# Binding a helical patch on an Idiomarina DUF1320 protein

The chemical problem at this site was to cover a hydrophobic side chain surrounded by polar groups. On the target, a DUF1320 domain-containing protein from Idiomarina, an isoleucine sat on a short helix among histidine, glutamate, arginine and accessible backbone. Covering such a patch displaces water, so a binder must offer the polar groups new partners.

Target sequence, possibly a single domain of the protein: MPYAAIGHLEIRFGVDELEQLAPTADEGESLDSDKLEAALTEATAEMDTFIAVAYSLPLASTPAFLVTVCCDIARFRLWDDSASDEVRKRYEDAISWLRRLAKGEVNLGLPTQEGGSRPQVAVKRTAADRVFTRESLKGF

Starting design, an 83-residue minibinder: SKSIDELIKELEKAAKEGDKDRAMAILLQLEAGMKELGAKGDFKKAEEYFDKLVELYDEYADVLKSKDARKVMVSMNRVAEQQ

A model of the two together, with the target as the first chain:
Amino acid sequence: MPYAAIGHLEIRFGVDELEQLAPTADEGESLDSDKLEAALTEATAEMDTFIAVAYSLPLASTPAFLVTVCCDIARFRLWDDSASDEVRKRYEDAISWLRRLAKGEVNLGLPTQEGGSRPQVAVKRTAADRVFTRESLKGF
Amino acid sequence: SKSIDELIKELEKAAKEGDKDRAMAILLQLEAGMKELGAKGDFKKAEEYFDKLVELYDEYADVLKSKDARKVMVSMNRVAEQQ
């Protein structure tokens, strides 16, 4: 499950940009949601290769900055060869931050993989967990 | 008046029923509530609520995604980002 949703892309980058990147012929729909979801899934998979170095996956909660990172990576993947210098710079900054996370130079404020083969502590739902999880909306 | 938690529950109900006019009216009430949170400095709470709203916005796209609704969502996102 991706760290960011299509709604995050729409709100952060605007519908006009997403219509260029994920057009649809269906008049009842404005965007190719399958293409957007694939980009978010691929961005999440790339992020997990860095996060898994220091943290047990799945995370106990999703810190808000991971939403930003996921959006910037997905945006870059969607633009592909047409990415502007600004889009590319945001991608490079996101990857740089993920490398620092994997090296332990920054952290998520979550329990890391310390003191055992797997952290049962990550399962107990921290206060940060309640800020960012789908669990807060799951009964709708 | 209703709490933001209650308004979110009502938004989901309106969306499940396909009631676009009621959903839009609830979104406007949510915007007012989010601005009150921002005026009180409760930016972390505003972020929590906004992420819940994004999940509904995507789940019920056929009902909730319109140009007017997006403007309201952008306005609420600005409150959530003020941390």
């Amino acid at each position: 499950m991706p760290y960011a949703a299509i709604g995050h892309l729409e709100i952060r980058f605007g519908v006009d940009e997403l219509e260029q990147l994920a057009p649809t012929a269906d008049e009842g729909e404005s965007l190719d949601s399958d293409k957007l979801e694939a980009a978010l899934t691929e961005a999440t998979a790339e992020m997990d290769t860095f996060i898994a170095v220091a943290y047990s996956l799945p995370l106990a909660s999703t810190p808000a900055f991971l939403v930003t990172v996921c959006c910037d990576i997905a945006r870059f993947r969607l633009w592909d060869d047409s990415a502007s210098d600004e889009v590319r710079k945001r991608y490079e900054d996101a990857i740089s931050w993920l490398r620092r996370l994997a090296k332990g130079e920054v952290n998520l404020g979550l329990p890391t993989q310390e003191g055992g083969s797997r952290p049962q502590v990550a399962v107990k739902r921290t206060a940060a967990d309640r800020v960012f999880t789908r669990e807060s909306l799951k009964g709708f | 008046s209703k709490s933001i938690d209650e308004l979110i529950k009502e938004l989901e109900k309106a969306a499940k029923e396909g009631d676009k006019d009621r959903a839009m009216a609830i979104l406007l009430q949510l915007e007012a509530g989010m601005k009150e949170l921002g005026a009180k400095g409760d930016f972390k709470k505003a972020e929590e609520y906004f992420d819940k709203l994004v999940e509904l916005y995507d789940e019920y796209a056929d009902v909730l995604k319109s140009k007017d609704a997006r403007k309201v969502m952008v306005s609420m996102n600005r409150v959530a980002e003020q941390q």

Nothing was tested at the bench; all structures and effects on binding are model predictions.

At the start, binder Phe50, Met73 and Asn77 lay against target Ile11, and binder Val54 against target Gly7 and His8. Binder Asp51 hydrogen-bonded to target His8, Lys65 formed a salt bridge with target Glu10, and Asp58 and Arg70 hydrogen-bonded to target backbone. Each candidate carried one substitution in the best design so far.

## Helix 3 near target Ala64

The interaction between the target and the E48D variant was predicted to be essentially unaffected. Neither glutamate nor the shorter aspartate at binder position 48, on helix 3, made lasting contact with the target. Glu48 stayed.

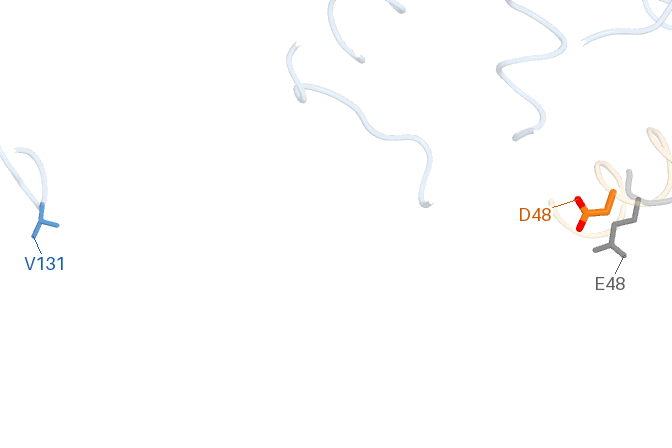
E48D near target Val131, with the old side chain gray, the new one orange and target residues blue. Throughout, dashed lines are the polar contacts of just the one model drawn; the text follows the consensus of the predictions, so the two can differ.

Against the best design so far, E47N likely won on binding by a wide predicted margin. Binder Glu47 had only grazed target Ala64, whereas the shorter, neutral asparagine rested against it. The pose also shifted: binder Arg70 gained packing and a backbone hydrogen bond with target Ile11, while binder Asp58 came near the like-charged target Glu10. The benefit may therefore have come partly from reseating the binder. Asn47 was carried forward.

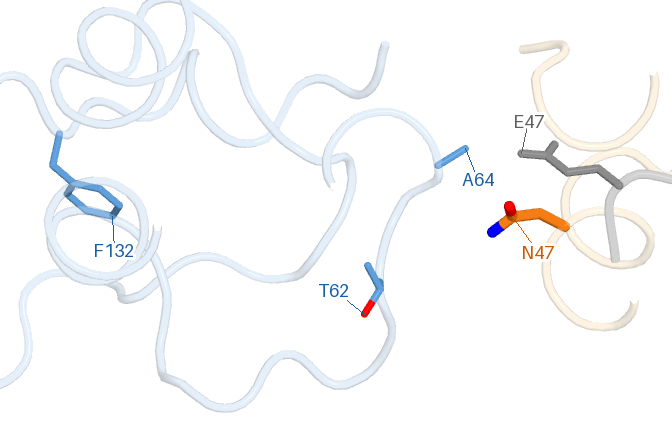
E47N with target Thr62, Ala64 and Phe132.

## The loop and the helices flanking it

The interaction made by the D62K variant lost much of its predicted strength. Binder Asp62, in the loop between helices 3 and 4, had no persistent target contact, yet with lysine there the complex could not be modelled reliably. The contacts did not explain this, and Asp62 stayed.

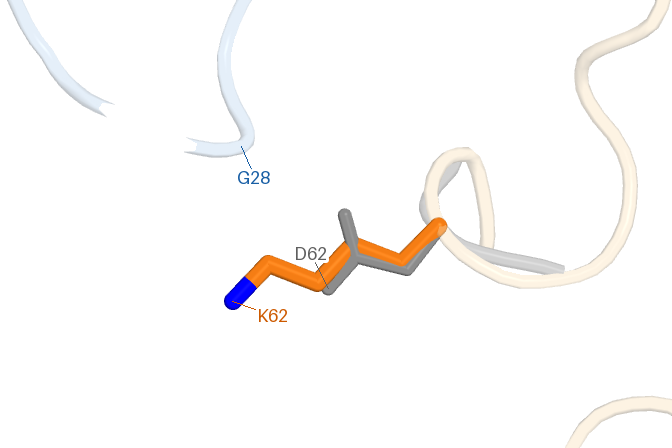
D62K laid onto the earlier design's pose, near target Gly28.

With R70H in place, the binder appeared in the model to fall far short of the best design so far. Binder Arg70, on helix 4, had lain against target Ile11 and hydrogen-bonded to the backbone of Glu10 and Ile11. Histidine gave no dependable pose, probably because its ring could not reach the carbonyls served by arginine's long chain. Arg70 was kept.

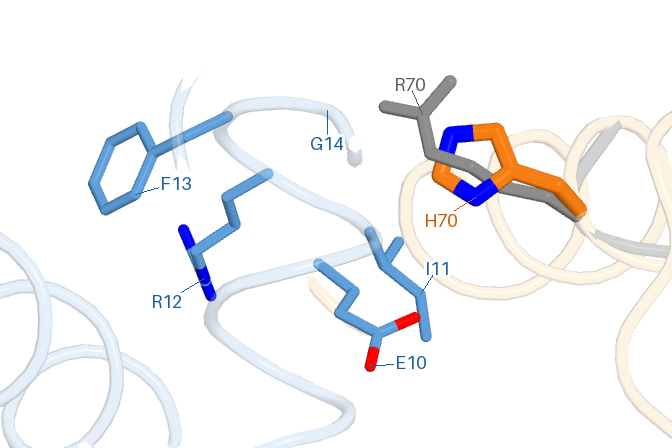
R70H laid onto the earlier design's pose, with target Glu10 through Gly14.

The interaction between the target and the D58H variant suffered heavily in the prediction. Binder Asp58, on helix 3, had touched target Ile6 and hydrogen-bonded to the Gly7 backbone. Histidine removed the negative charge near target Glu10, but left the binding mode uncertain. Backbone NH groups at the start of a helix often welcome a carboxylate, which a bulky ring may have been unable to replace. Asp58 remained.

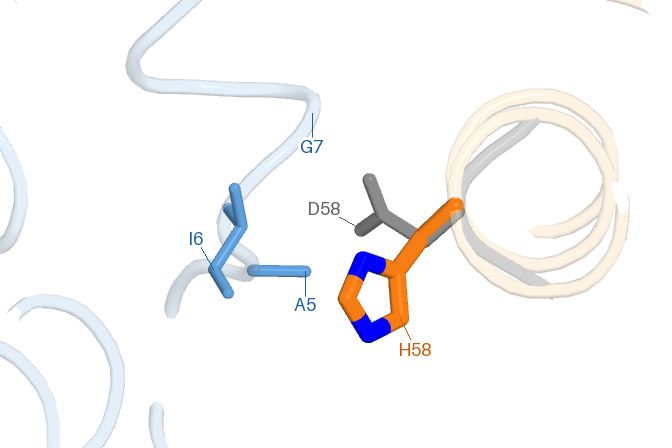
D58H laid onto the earlier design's pose, with target Ala5, Ile6 and Gly7.

## Helix 4

Against the best design so far, E81K likely lost on binding, and by a large computed margin. Binder Glu81 had by then formed a salt bridge with target Arg12. Lysine would turn that attraction into repulsion, a plausible reason why no reliable pose emerged. Glu81 was retained.

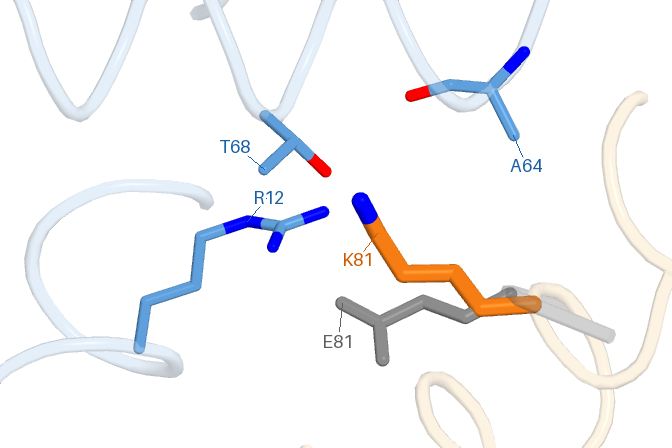
E81K laid onto the earlier design's pose, with target Arg12, Ala64 and Thr68.

The interaction made by the R70F variant was predicted to be far weaker. Phenylalanine could in principle pack against target Ile11, but it has no side-chain donor for the backbone hydrogen bonds of binder Arg70, and its complex could not be placed with confidence. Together with histidine, it suggested that this position needed both reach and hydrogen-bond donors. Arg70 again stayed.

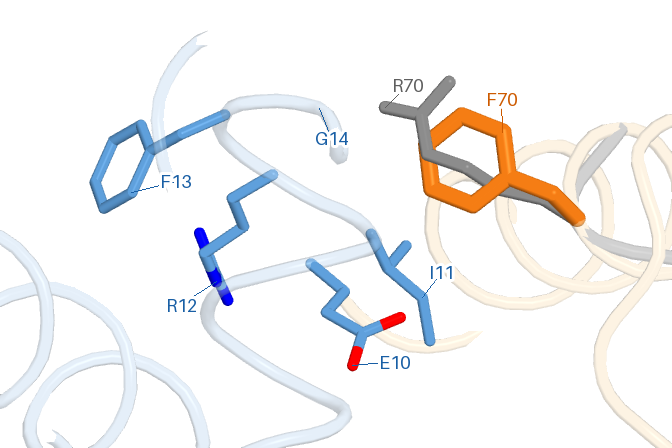
R70F laid onto the earlier design's pose, with target Glu10 through Gly14.

With D68E in place, the binder was predicted to outbind the best design so far. Neither side chain at position 68 engaged the target consistently, so the contacts offered no explanation. Glutamate generally suits a helix better than aspartate and might have steadied helix 4. Glu68 was carried forward.

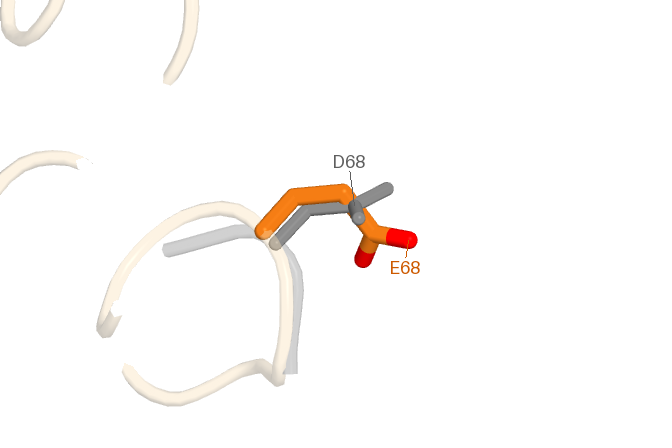
D68E, with no target residue close enough to be drawn.

## Polar groups facing target Thr62 and His8

The interaction between the target and the N47D variant was computed to suffer badly. In the best design so far, binder Asn47 hydrogen-bonded to the backbone of target Thr62 as well as packing against Ala64. Aspartate kept the packing but lost the bond. An amide can donate to a backbone carbonyl and a carboxylate cannot, which may explain why both acids fared worse here than asparagine. Asn47 stayed.

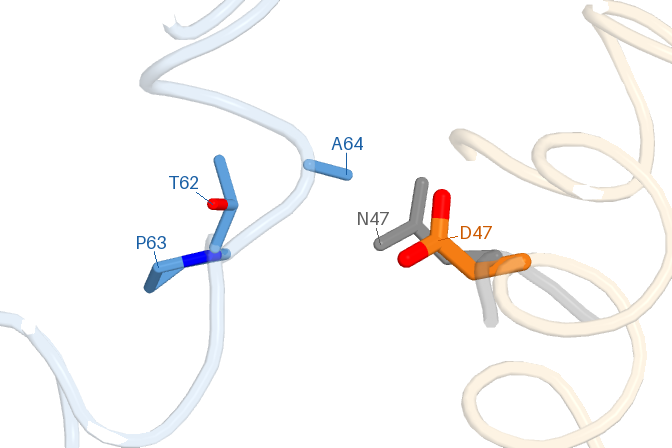
N47D with target Thr62, Pro63 and Ala64.

Against the best design so far, D51N likely won on binding, with a large predicted gain. Binder position 51, a turn further along helix 3, hydrogen-bonded to target His8 both before and after, so no new contact accounted for the gain. A neutral amide may have preserved the bond while costing less to withdraw from water than a carboxylate. Asn51 was carried forward.

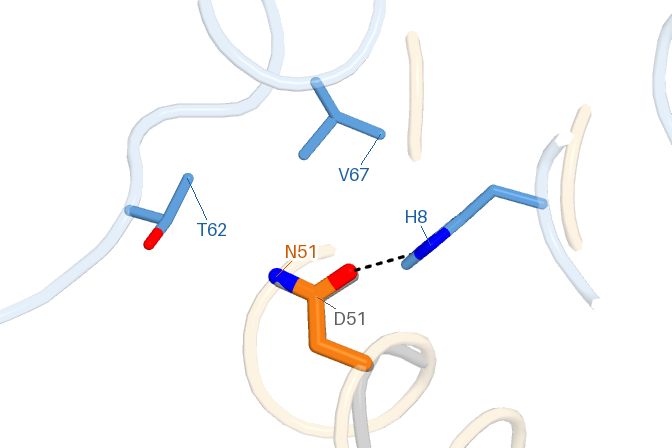
D51N with target His8, Thr62 and Val67.

## The end of helix 4 and target Arg12

The interaction made by the N77Y variant lost a great deal of modelled strength. Binder Asn77 had packed against target Ile11. Tyrosine kept that contact and added packing and a hydrogen bond with target Arg12, but the salt bridge from binder Glu81 to Arg12 disappeared. The large ring seemed to have traded a valuable ion pair for less useful contacts. Asn77 was kept.

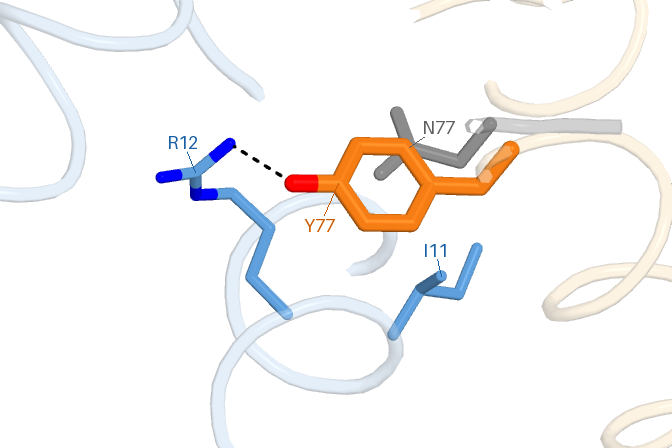
N77Y with target Ile11 and Arg12.

With A80G in place, the binder appeared in the model to underperform the best design so far. Alanine and glycine at binder position 80 both just brushed target Ala64, so the contacts said little. Glycine's flexibility may have loosened the helix next to Glu81. Ala80 remained.

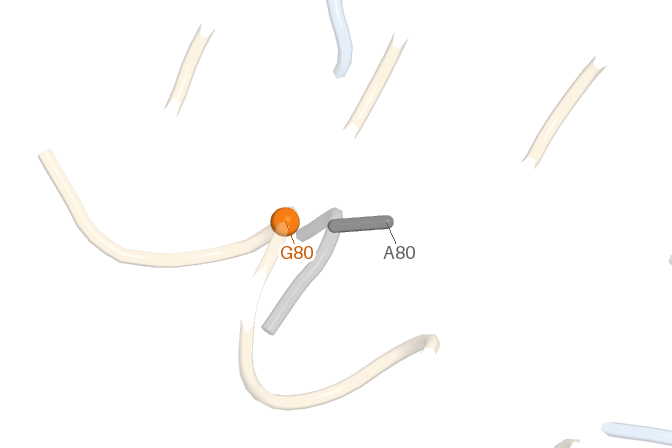
A80G, with no target residue near enough to be drawn.

The interaction between the target and the E81D variant was predicted to suffer. Aspartate at binder position 81 preserved the salt bridge with target Arg12 and added a hydrogen bond to target Thr68, so lost contacts were not the explanation. The shorter side chain may have made the ion pair with poorer geometry, or suited the helix less well. Glu81 stayed.

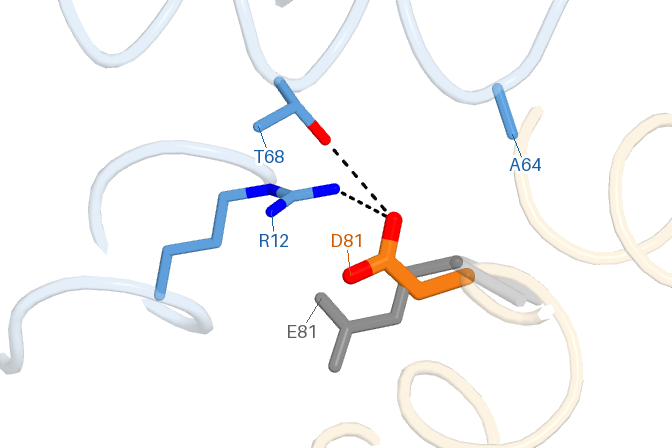
E81D with target Arg12, Ala64 and Thr68.

## Helix 3 along target Ile6, Gly7 and His8

Against the best design so far, D58S was expected to lose heavily on binding. Serine removed binder Asp58's possible repulsion with target Glu10, yet yielded no trustworthy pose. A short, neutral hydroxyl was presumably a poor substitute for the carboxylate at the target's Gly7 backbone. Asp58 was retained.

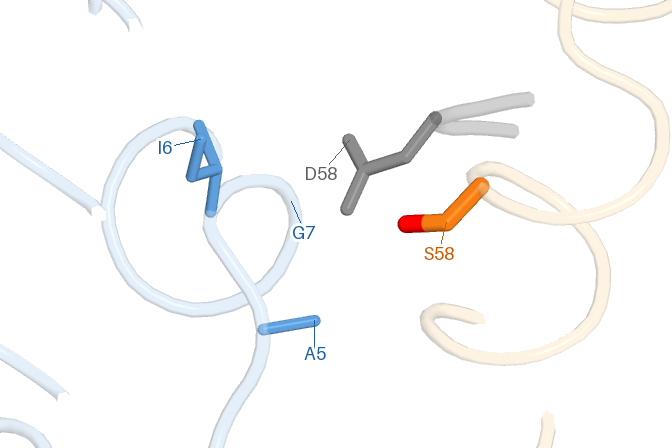
D58S with target Ala5, Ile6 and Gly7.

The interaction made by the D58T variant also lost much of its predicted strength. Threonine offered a methyl group that might have replaced binder Asp58's packing against target Ile6, but the pose was again unresolved. Like serine, it lacked aspartate's charge and reach toward the backbone, and it was not adopted.

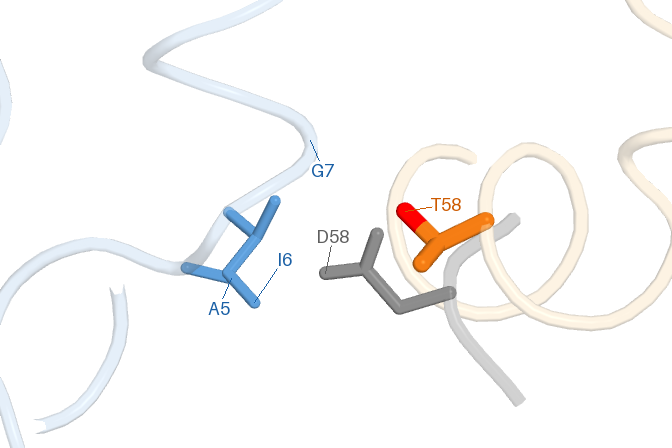
D58T with target Ala5, Ile6 and Gly7.

With V54L in place, the binder appeared in the prediction to lag far behind the best design so far. Binder Val54 had fitted against target Gly7 and His8, and leucine produced no convincing pose. Glycine lets a partner approach the backbone closely, so the longer leucine probably held the helices apart. Val54 stayed.

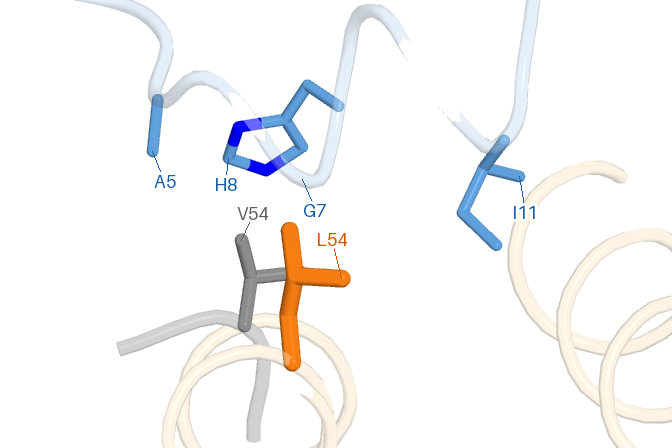
V54L with target Ala5, Gly7, His8 and Ile11.

## Around the edges of the patch

The interaction between the target and the E48S variant was computed to be about the same. Serine, like glutamate, found no regular partner on the target. With the earlier aspartate, this suggested that neither length nor negative charge mattered much at binder position 48. Glu48 was left in place.

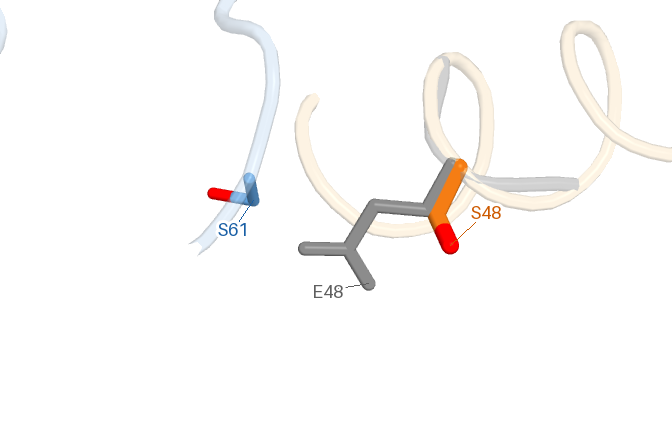
E48S near target Ser61.

Against the best design so far, D58K likely lost on binding by a wide modelled margin. Lysine at binder position 58 might have paired with target Glu10, but no credible pose was found. It cannot accept a hydrogen bond from the Gly7 backbone, and all the replacements suggested that aspartate's fit there outweighed the nearby like charge. Asp58 stayed.

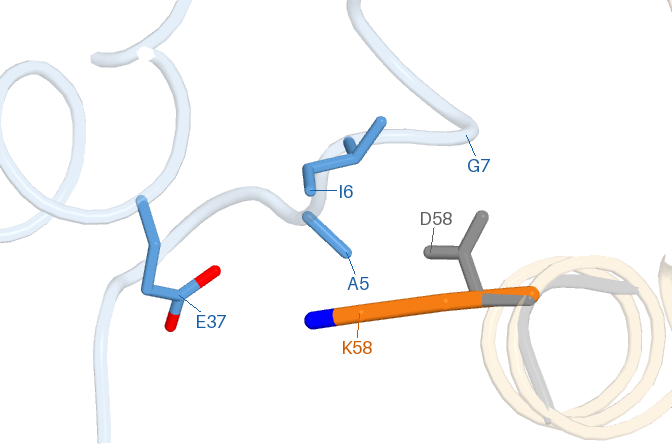
D58K laid onto the earlier design's pose, with target Ala5, Ile6, Gly7 and Glu37.

The interaction made by the A80M variant lost predicted strength. Binder Ala80 had lightly touched target Ala64, while the longer methionine made no sustained contact. Since glycine also did worse, the position seemed to favor a small, helix-forming residue, though the contacts did not establish why. Ala80 was kept.

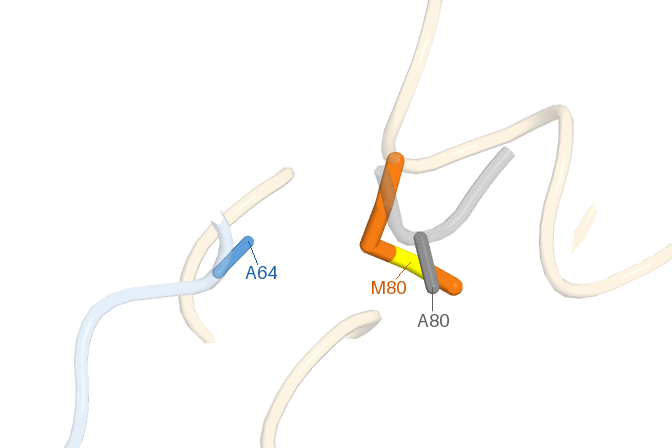
A80M with target Ala64.

## What this target wants from a binder

The best design overall was E47N+D51N+D68E, predicted to bind far better than the start and with a confidently modelled interface.

Final sequence: SKSIDELIKELEKAAKEGDKDRAMAILLQLEAGMKELGAKGDFKKANEYFNKLVELYDEYADVLKSKEARKVMVSMNRVAEQQ

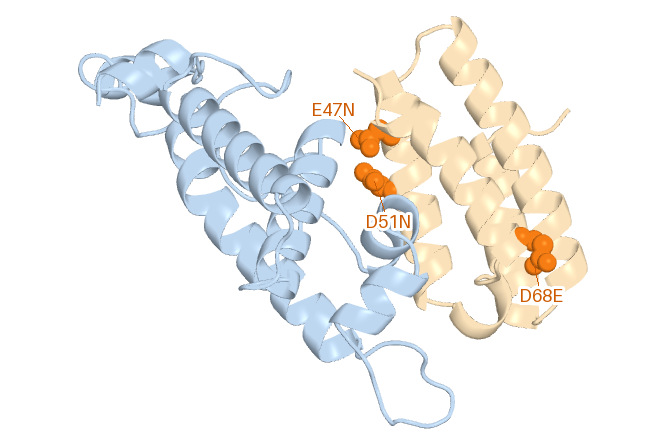
The whole final complex, with the target pale blue, the binder pale orange and side chains that differ from the start as orange spheres.

The predictions favored a binder that surrounded target Ile11 with Phe50, Tyr57, Arg70, Met73, Val74 and Asn77, and set a compact Val54 against target Gly7 and His8. Of these, only positions 54, 70 and 77 were varied.

Around that core, they favored neutral amides at binder positions 47 and 51, facing the target's Thr62 backbone and His8. Target backbone was best served by binder Asp58 at Gly7 and by the long donor Arg70 at Glu10 and Ile11. Binder Glu81 paired with target Arg12, and the unvaried Lys65 with target Glu10. Binder Asp62, Glu68 and Ala80 were preferred despite little or no contact, while position 48 tolerated both replacements.

The predictions argued against acids at binder positions 47 and 51, extra bulk at 54 and 77, rings at 70, lysine at 62 or 81, a shorter acid at 81, glycine or methionine at 80, and replacing Asp58 merely to relieve a like charge.